A binder at this site has to cover a small, largely nonpolar patch on the target's helices while accommodating the charged side chains around its rim. Burying proline, leucine and alanine is favorable, but shutting water away from a charge is costly unless a partner replaces it. The target was a dinitrogenase iron-molybdenum cofactor biosynthesis protein from Euryarchaeota, and the binder was a 76-residue minibinder.

Target sequence: MKICIPAKGPDSGDLVDERFGRAPYYLIHDTETGETRSYKNPAAEAMGGVGPRAAQFLLDHDVNILVAARVGGNALEALKAGGITILLSEETGGTVREAITAASGGRLREQ

Starting binder: MIISAYLYEDDEWKLIEKLKVVSEEDIKKVMKEFLKTAQPKYEGEENKPSSREVYKANDVIYYARIGKRLAKFKIN

Backbone model:
């Protein structure tokens, strides 16, 4: 199972970015291997179509779960079409590592 | 009316089909039938099940998925 955490920096110790579509980084954690990989978000500086572009990136990386603030509009429906579950980040300012632990532990609410 | 079907490829929405619909009540039916027939033509990934579900974003845009690619229907 792969969990995506939008982040302000490339490391697990960096802060979660609650912006889904324009976060500068996505960290993708594989719960089966324990590996976390960092990617620059290709949608962060896109002129438009940010929601679908970001959703397609997650699909390309086999992401099952996105941890983010509540998502609406076109982004929400694109993520639904992608079959991606959204877990709500209840905290502002936490680290990616903390978000991974919370999501893996079943402590986050589903949108 | 005409429904334009797009597939998300290479960071763009690529038009792949135009669908003619006689009645507004048949819009989703036509979209779902297209998805049923489109999967073999555009199938690339076998590790994600196909889906005939459509997700209404607004009055003119619906999202769907063909394999591991996002799809979009636009009502004109």
């Amino acid at each position: 199972m792969k969990i995506c955490i939008p982040a302000k920096g490339p490391d697990s110790g960096d802060l979660v970015d609650e912006r889904f579509g324009r976060a500068p980084y996505y960290l993708i954690h594989d719960t089966e291997t324990g590996e976390t990989r960092s990617y620059k978000n290709p949608a962060a500086e896109a002129m438009g179509g940010v929601g679908p572009r970001a959703a397609q990136f997650l699909l390309d990386h086999d992401v099952n779960i996105l941890v983010a603030a509540r998502v609406g509009g076109n982004a929400l429906e694109a993520l639904k079409a992608g079959g991606i579950t959204i877990l709500l980040s209840e905290e502002t300012g936490g680290t990616v590592r903390e978000a991974i632990t919370a999501a893996s532990g079943g402590r986050l609410r589903e949108q | 009316m005409i429904i334009s079907a797009y597939l998300y490829e290479d960071d763009e929405w690529k038009l792949i089909e135009k669908l003619k619909v006689v009645s507004e009540e048949d819009i989703k039916k036509v979209m779902k039938e297209f998805l049923k027939t489109a999967q073999p033509k555009y199938e690339g990934e076998e590790n994600k099940p196909s889906s005939r579900e459509v997700y209404k974003a607004n009055d003119v845009i619906y999202y769907a998925r063909i394999g591991k690619r996002l799809a979009k229907f636009k009502i004109n």

All structures and effects on binding were computed from a model of the interface, and none was measured. The target's patch comprised Pro52, Ala55, Leu59, Ala78 and Ala81, bordered by Arg53, Gln56, Asp60, Asp62, Asn74, Glu77, Lys80 and Gly82. The binder met it with β-strands and loops. Each round modified the baseline, meaning the best design up to that point.

## Round 1

The mutations were Lys48→Gly + Tyr55→Phe + Lys68→Arg. Binder Lys48 had touched target Leu59 and hydrogen-bonded to the Gly82 backbone, while Tyr55 lay against target Glu77, Lys80 and Ala81. Lys68 had a backbone hydrogen bond to target Gln56 and a salt bridge to Asp62.

Predicted binding dropped sharply. Arg68 preserved the lysine's interactions, but Gly48 made no lasting contact and Phe55 lost target Glu77. Removing the lysine side chain or the tyrosine hydroxyl may have been responsible.

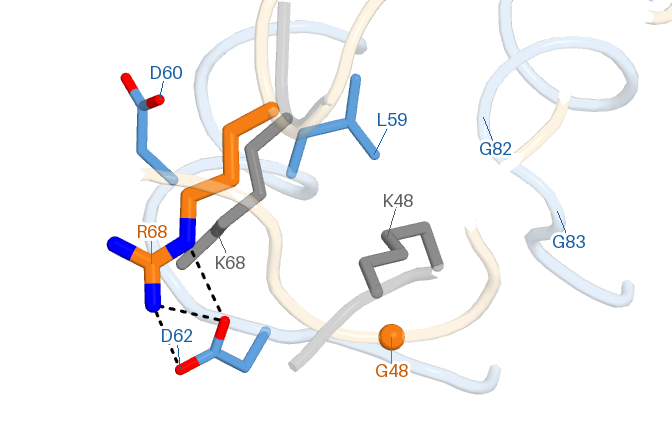
Lys68→Arg and Lys48→Gly near target Leu59, Asp60, Asp62 and Gly82, with old side chains gray, new ones orange and target residues blue. Throughout, dashed lines are the polar contacts of just the one model drawn; the description keeps to bonds found in a majority of the models.

## Round 2

Ala57→Asn + Arg69→Tyr replaced an alanine resting against target Asn74 and Glu77 and an arginine paired with target Asp60.

Predicted affinity was reduced. Asn57 hydrogen-bonded to the target's Asn74 backbone but left Glu77, and Tyr69 only grazed target Gln56. Binder Lys48 took over the salt bridge to target Asp62 from Lys68, and binder Arg65 lost its hydrogen bond to target Ala81. The gains apparently did not cover these losses.

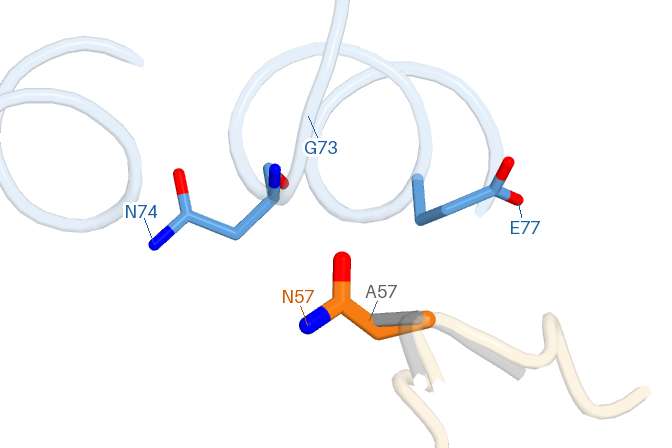
Ala57→Asn beside target Gly73, Asn74 and Glu77.

## Round 3

Ser4→Thr changed a residue in the binder's first strand that had no regular contact with the target.

This made for a better binder in the prediction, and Thr4 joined the baseline. It stayed clear of the target too, so contacts did not explain the gain. Threonine's β-branched side chain favors strands and may have steadied the sheet.

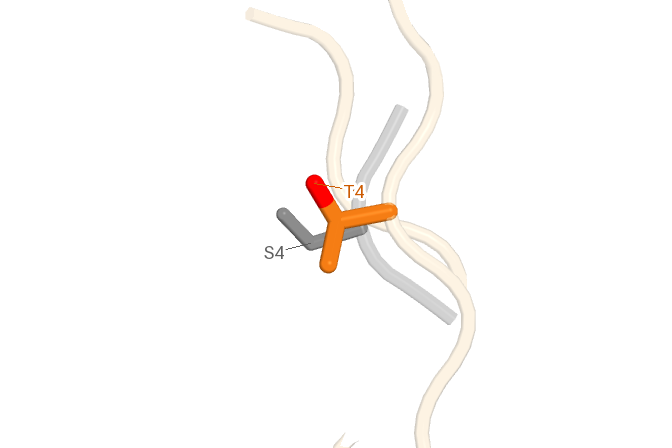
Ser4→Thr, with no target residue close enough to draw.

## Round 4

Trp13→Val + Tyr63→Phe altered two aromatic residues. Binder Trp13 had leaned on target Pro52, and Tyr63 on target Pro52, Asn74, Glu77 and Ala78.

Computationally, the variant bound comparably to the baseline, and it was not kept. Phe63 retained the tyrosine's partners, suggesting that the hydroxyl was dispensable. Val13 only brushed target Arg53, but binder Tyr8 reached Pro52, perhaps compensating. Binder Asp11 exchanged its salt bridge with target Arg53 for a backbone hydrogen bond.

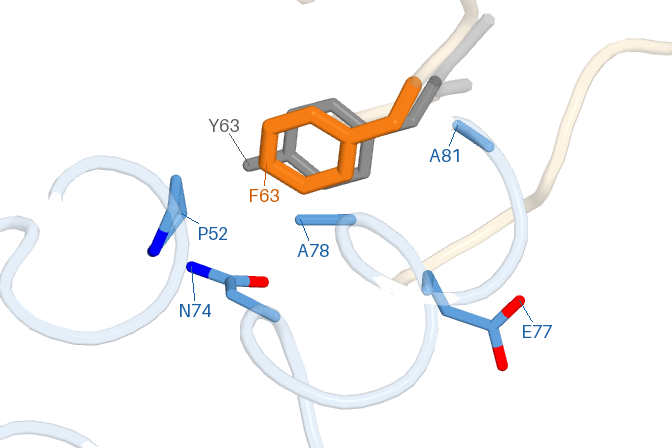
Tyr63→Phe among target Pro52, Asn74, Glu77, Ala78 and Ala81.

## Round 5

Tyr55→Pro + Arg69→Tyr replaced the ring lying on target Glu77, Lys80 and Ala81, along with an arginine that now only skimmed target Gln56 and Asp60.

Modelled binding was judged far worse, and the variant could not be placed reliably on the target. Proline lacks a backbone NH and tends to disrupt strands, making it a plausible cause, although Tyr69 had also appeared in an unfavorable variant.

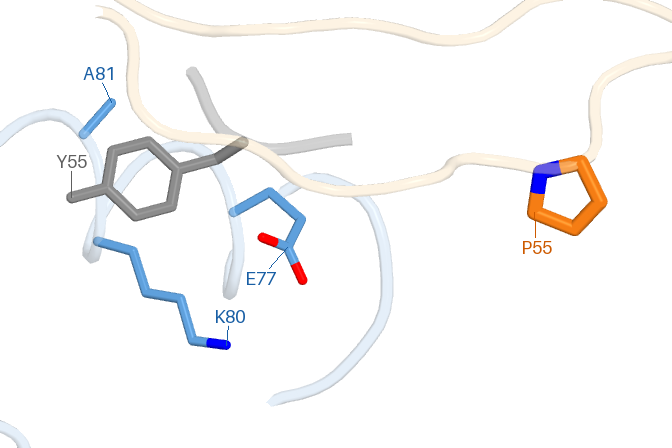
Tyr55→Pro, with the variant laid onto the earlier pose beside target Glu77, Lys80 and Ala81.

## Round 6

Tyr55→Leu alone changed the binder residue covering target Glu77, Lys80 and Ala81.

Predicted binding fell. Leu55 held no lasting contact, binder Tyr63 left target Pro52, and binder Arg65 lost its hydrogen bond to target Ala81. Hydrophobicity alone seemed insufficient here. Tyrosine's long, flat ring and polar tip probably suited the flanking charged side chains better.

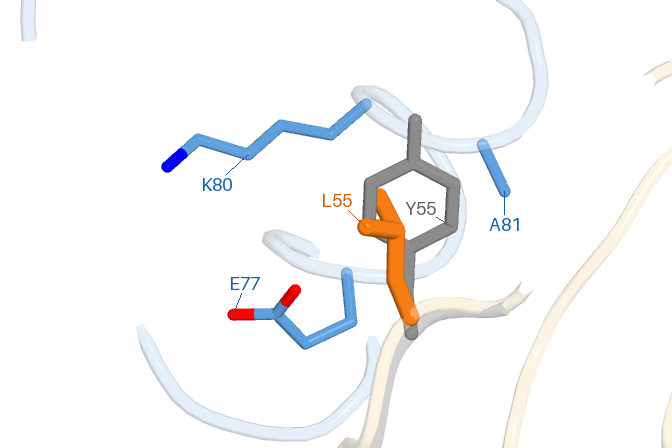
Tyr55→Leu beside target Glu77, Lys80 and Ala81.

## Round 7

The mutations were Tyr8→Gln + Tyr63→Ser + Ala64→Phe. Binder Tyr8 had contacted target Arg53 and Gln56, Tyr63 had spanned target Pro52, Asn74, Glu77 and Ala78, and Ala64 had just reached target Ala81.

Predicted affinity was greatly reduced, and no dependable arrangement of the complex emerged. The lost rings may have uncovered the patch, or Phe64 may have crowded the binder's fold. These effects could not be separated.

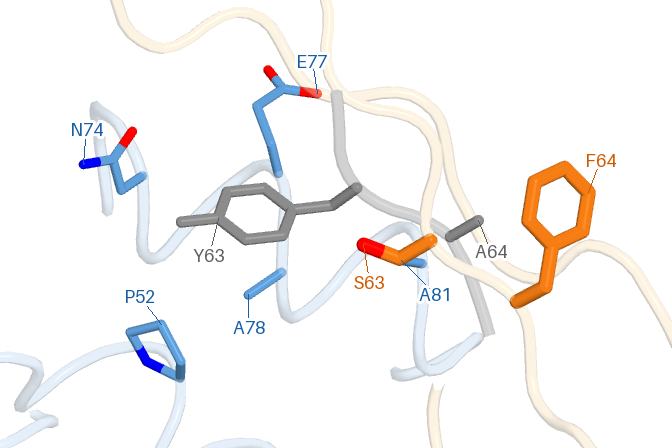
Tyr63→Ser and Ala64→Phe, with the variant laid onto the earlier pose near target Pro52, Asn74, Glu77, Ala78 and Ala81.

## Round 8

Lys56→Met + Leu70→Gln changed a marginal residue and a central one. Binder Lys56 had grazed target Glu77. Leu70 had nestled among target Pro52, Ala55, Gln56, Leu59 and Ala78, with a backbone hydrogen bond to Gln56.

The pair made for a much worse predicted binder, whose position on the target was uncertain. Burying a polar amide in the nonpolar patch was the likelier problem, though Gln70 was not tested alone.

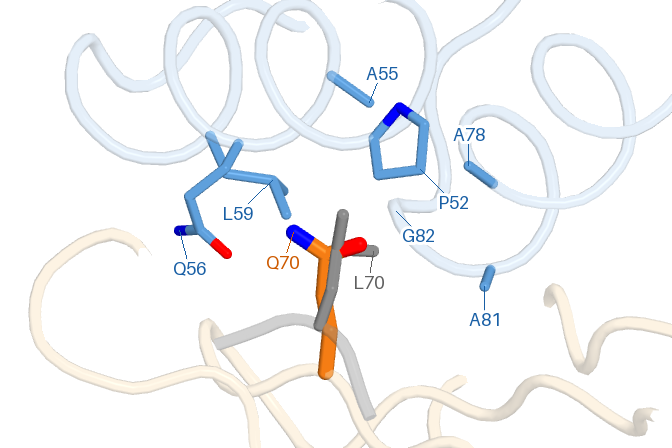
Leu70→Gln, with the variant laid onto the earlier pose among target Pro52, Ala55, Gln56, Leu59, Ala78 and Ala81.

## Round 9

Tyr63→Phe + Ala64→Gly removed the hydroxyl from the ring against target Pro52, Asn74, Glu77 and Ala78, and the methyl from a residue just reaching target Ala81.

Computationally, this variant bound favorably compared with the baseline, and both mutations were carried forward. Neither position changed partners. Phenylalanine may have been easier to bury, or glycine may have let the strand settle, but the contacts did not reveal the cause.

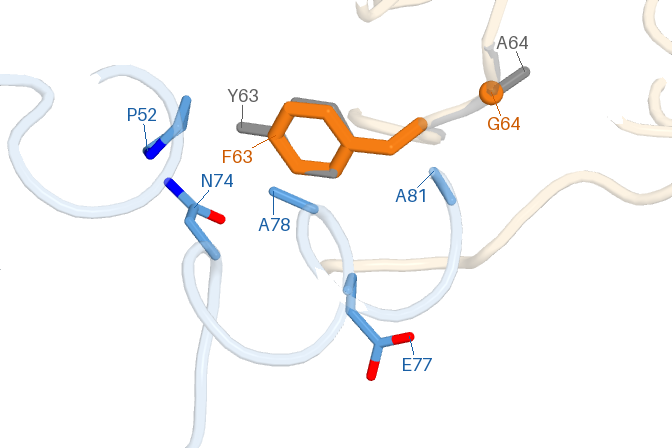
Tyr63→Phe and Ala64→Gly near target Pro52, Asn74, Glu77, Ala78 and Ala81.

## Round 10

The mutations were Tyr55→Ala + Lys68→Arg + Arg69→Met. Binder Tyr55 had covered target Glu77, Lys80 and Ala81. Lys68 and Arg69 had both contacted target Gln56 and formed salt bridges to Asp62 and Asp60, respectively.

Binding was judged far worse in the model. Arg68 kept its interactions and added contact with target Leu59 and Asp60. However, Ala55 scarcely reached target Glu77, Met69 could not pair with Asp60, and binder Phe63 left target Pro52. The lost ring and charge probably outweighed the additions.

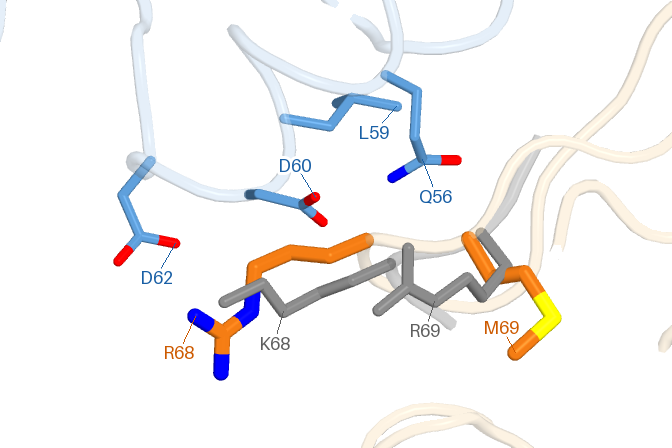
Lys68→Arg and Arg69→Met beside target Gln56, Leu59, Asp60 and Asp62.

## Round 11

The mutations were Tyr8→Lys + Lys48→Glu + Leu70→Val. Binder Tyr8 had touched target Arg53 and Gln56, Lys48 had hydrogen-bonded to the target's Gly82 backbone, and Leu70 had filled the middle of the patch.

Predicted binding dropped steeply, leaving no trustworthy model of the complex. Each mutation offered a possible reason: Lys8 could repel target Arg53, Glu48 could not donate the hydrogen bond, and Val70 had less reach than leucine.

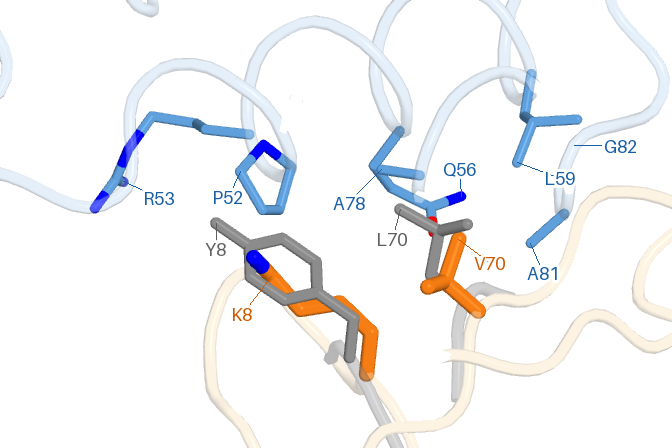
Leu70→Val and Tyr8→Lys, with the variant laid onto the earlier pose near target Pro52, Arg53, Gln56, Leu59 and Ala78.

## Round 12

Trp13→Val, this time alone, removed the binder's indole ring from target Pro52.

Predicted affinity was essentially unchanged, and the baseline kept tryptophan. As in round 4, Val13 grazed target Arg53, binder Tyr8 picked up Pro52, and binder Asp11 traded its salt bridge for a backbone hydrogen bond. This edge of the interface seemed able to rearrange at little cost.

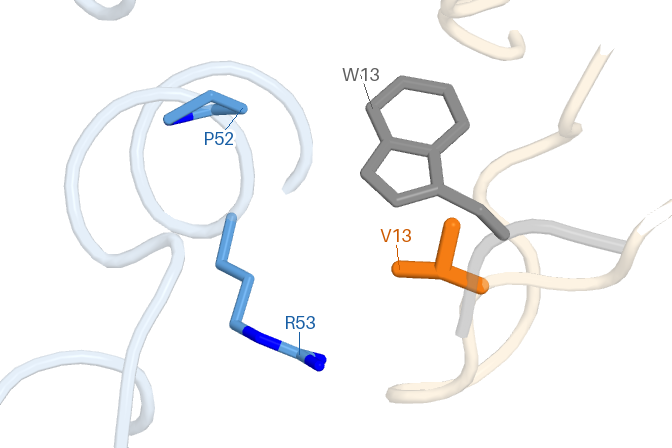
Trp13→Val beside target Pro52 and Arg53.

## Round 13

Asp11→Asn + Tyr55→Arg neutralized the binder's partner for target Arg53 and put a positive charge in place of the ring on target Glu77, Lys80 and Ala81.

The result was a far worse predicted binder. Asn11 still touched Arg53 without a salt bridge, and Arg55 found no stable partner, not even Glu77. As with Leu55, the binder's contact from position 63 to target Pro52 and its Arg65 hydrogen bond to target Ala81 disappeared. Since losing the salt bridge had been tolerated before, position 55 was the stronger suspect.

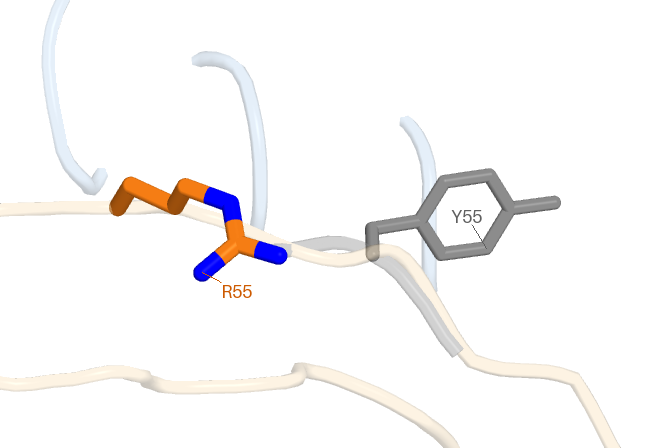
Tyr55→Arg, with the old binder laid onto the new pose and no target residue close enough to draw.

## Round 14

The mutations were Tyr8→Glu + Trp13→Phe + Ala57→Gln. Binder Tyr8 had rested on target Arg53 and Gln56, Trp13 on target Pro52, and Ala57 on target Glu77.

Computationally, the variant bound very unfavorably compared with the baseline, and its placement was unreliable. Position 13 had already accepted valine, so suspicion fell more on losing the Tyr8 ring or crowding position 57.

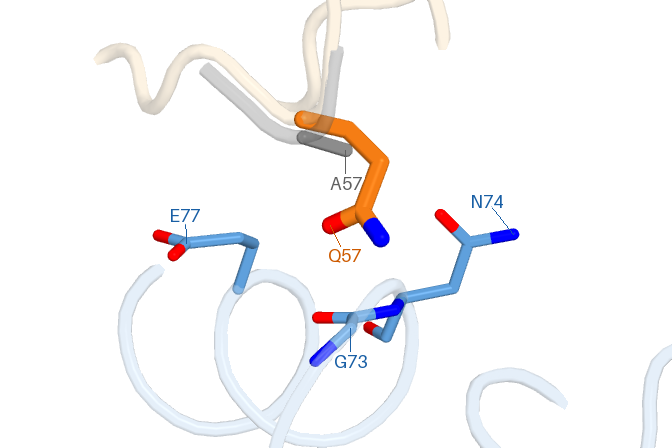
Ala57→Gln, with the variant laid onto the earlier pose beside target Gly73, Asn74 and Glu77.

## Round 15

Glu24→Phe + Asn58→Ser + Asp59→Glu changed binder residues in a helix, a strand and a loop, none in regular contact with the target.

Modelled binding was judged about equivalent, and the baseline stood. The replacements also stayed off the target, which probably explained the lack of effect.

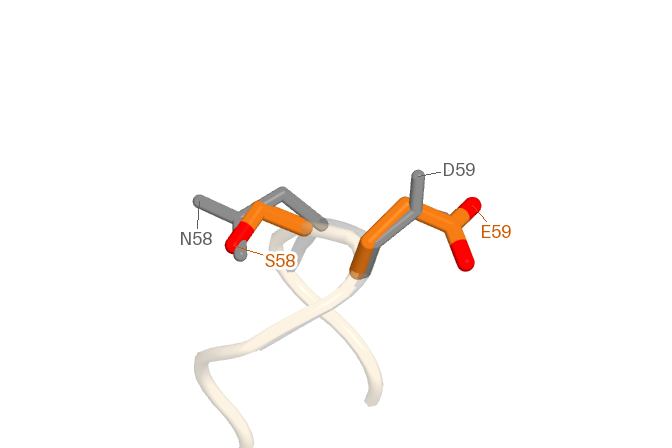
Asn58→Ser and Asp59→Glu, with no target residue close enough to draw.

## Round 16

Val21→Ala + Gln39→Ser + Glu46→Ser shortened binder side chains in a strand, a helix and a loop, none with a lasting target contact.

Predicted binding rose, and all three entered the baseline. The new residues did not engage the target, and binder Lys48 even lost its hydrogen bond to target Gly82, suggesting that this bond was dispensable. The contacts left the gain unexplained, though an effect on the binder's fold was possible.

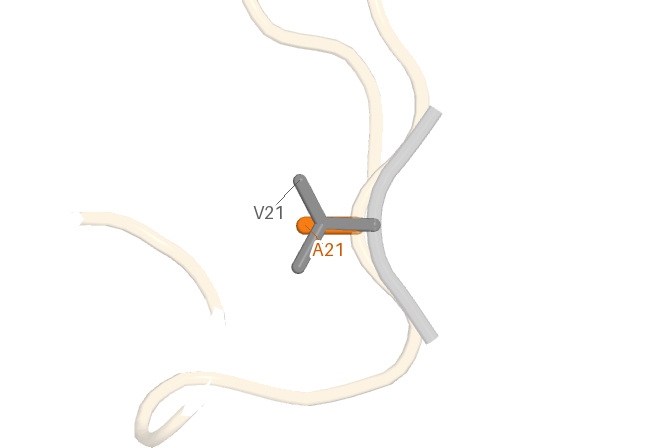
Val21→Ala, with no target residue close enough to draw.

## Round 17

Phe63→Trp enlarged the binder's ring against target Pro52, Asn74, Glu77 and Ala78.

Predicted affinity was reduced. Trp63 kept the same partners, but binder Leu70 lost contact with target Ala78. The larger ring probably interfered with the leucine's fit in the patch.

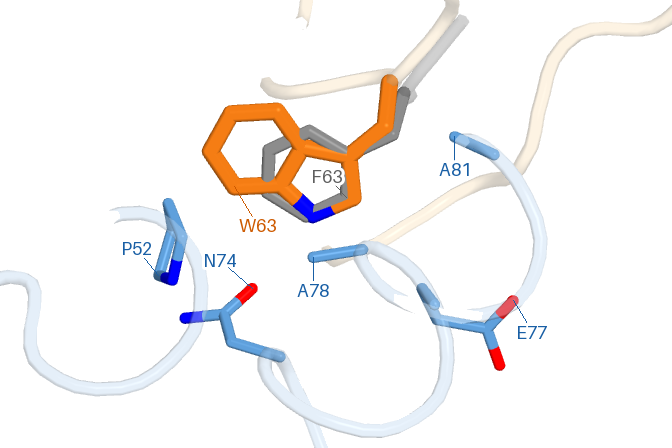
Phe63→Trp among target Pro52, Asn74, Glu77, Ala78 and Ala81.

## Round 18

Arg65→Ile replaced a binder side chain that lay along target Leu59, Ala81 and Gly82 and hydrogen-bonded to the Ala81 backbone.

It made for a much worse binder in the prediction. Ile65 still touched Leu59 and Ala81 but lost Gly82 and the hydrogen bond, and binder Arg69 lost its salt bridge to target Asp60. Arginine probably served two purposes, covering nonpolar surface with its stem while donating a hydrogen bond to a carbonyl at the helix end.

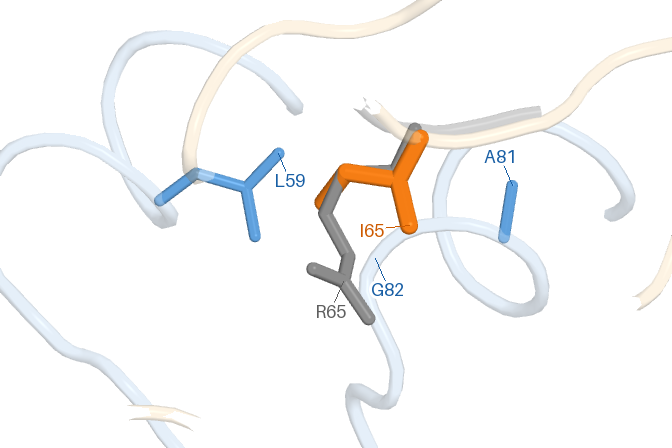
Arg65→Ile beside target Leu59, Ala81 and Gly82.

## The final design and what the site favors

The best design came from round 16 and carried Ser4→Thr + Val21→Ala + Gln39→Ser + Glu46→Ser + Tyr63→Phe + Ala64→Gly. It was predicted to bind far better than the start, with a confidently modelled interface.

Final binder: MIITAYLYEDDEWKLIEKLKAVSEEDIKKVMKEFLKTASPKYEGESNKPSSREVYKANDVIYFGRIGKRLAKFKIN

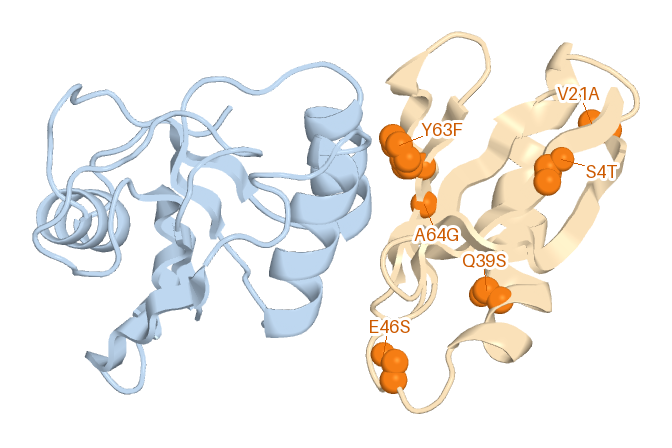
The final complex, with the target pale blue, the binder pale orange and side chains that differ from the start as orange spheres.

The predictions favored a closely fitted nonpolar center: binder Leu70 among target Pro52, Ala55, Leu59 and Ala78, with a phenyl-sized ring at position 63 beside it. They also favored Tyr55 across target Glu77, Lys80 and Ala81, and Arg65 reaching the Ala81 backbone. Single mutations supported the choices at 55, 63 and 65, whereas the case for Leu70 rested on its contacts and on combined mutations.

Around the rim, with less direct evidence, the predictions favored binder Tyr8 against target Gln56, a small residue at 57, and positive charges at 68 and 69 facing target Asp62 and Asp60. Position 13 and the Asp11 salt bridge were more forgiving, and changes away from the interface were worth trying. The predictions argued against replacing Tyr55, enlarging position 63 to tryptophan, swapping Arg65 for a purely nonpolar residue and, more tentatively, making position 70 shorter or polar.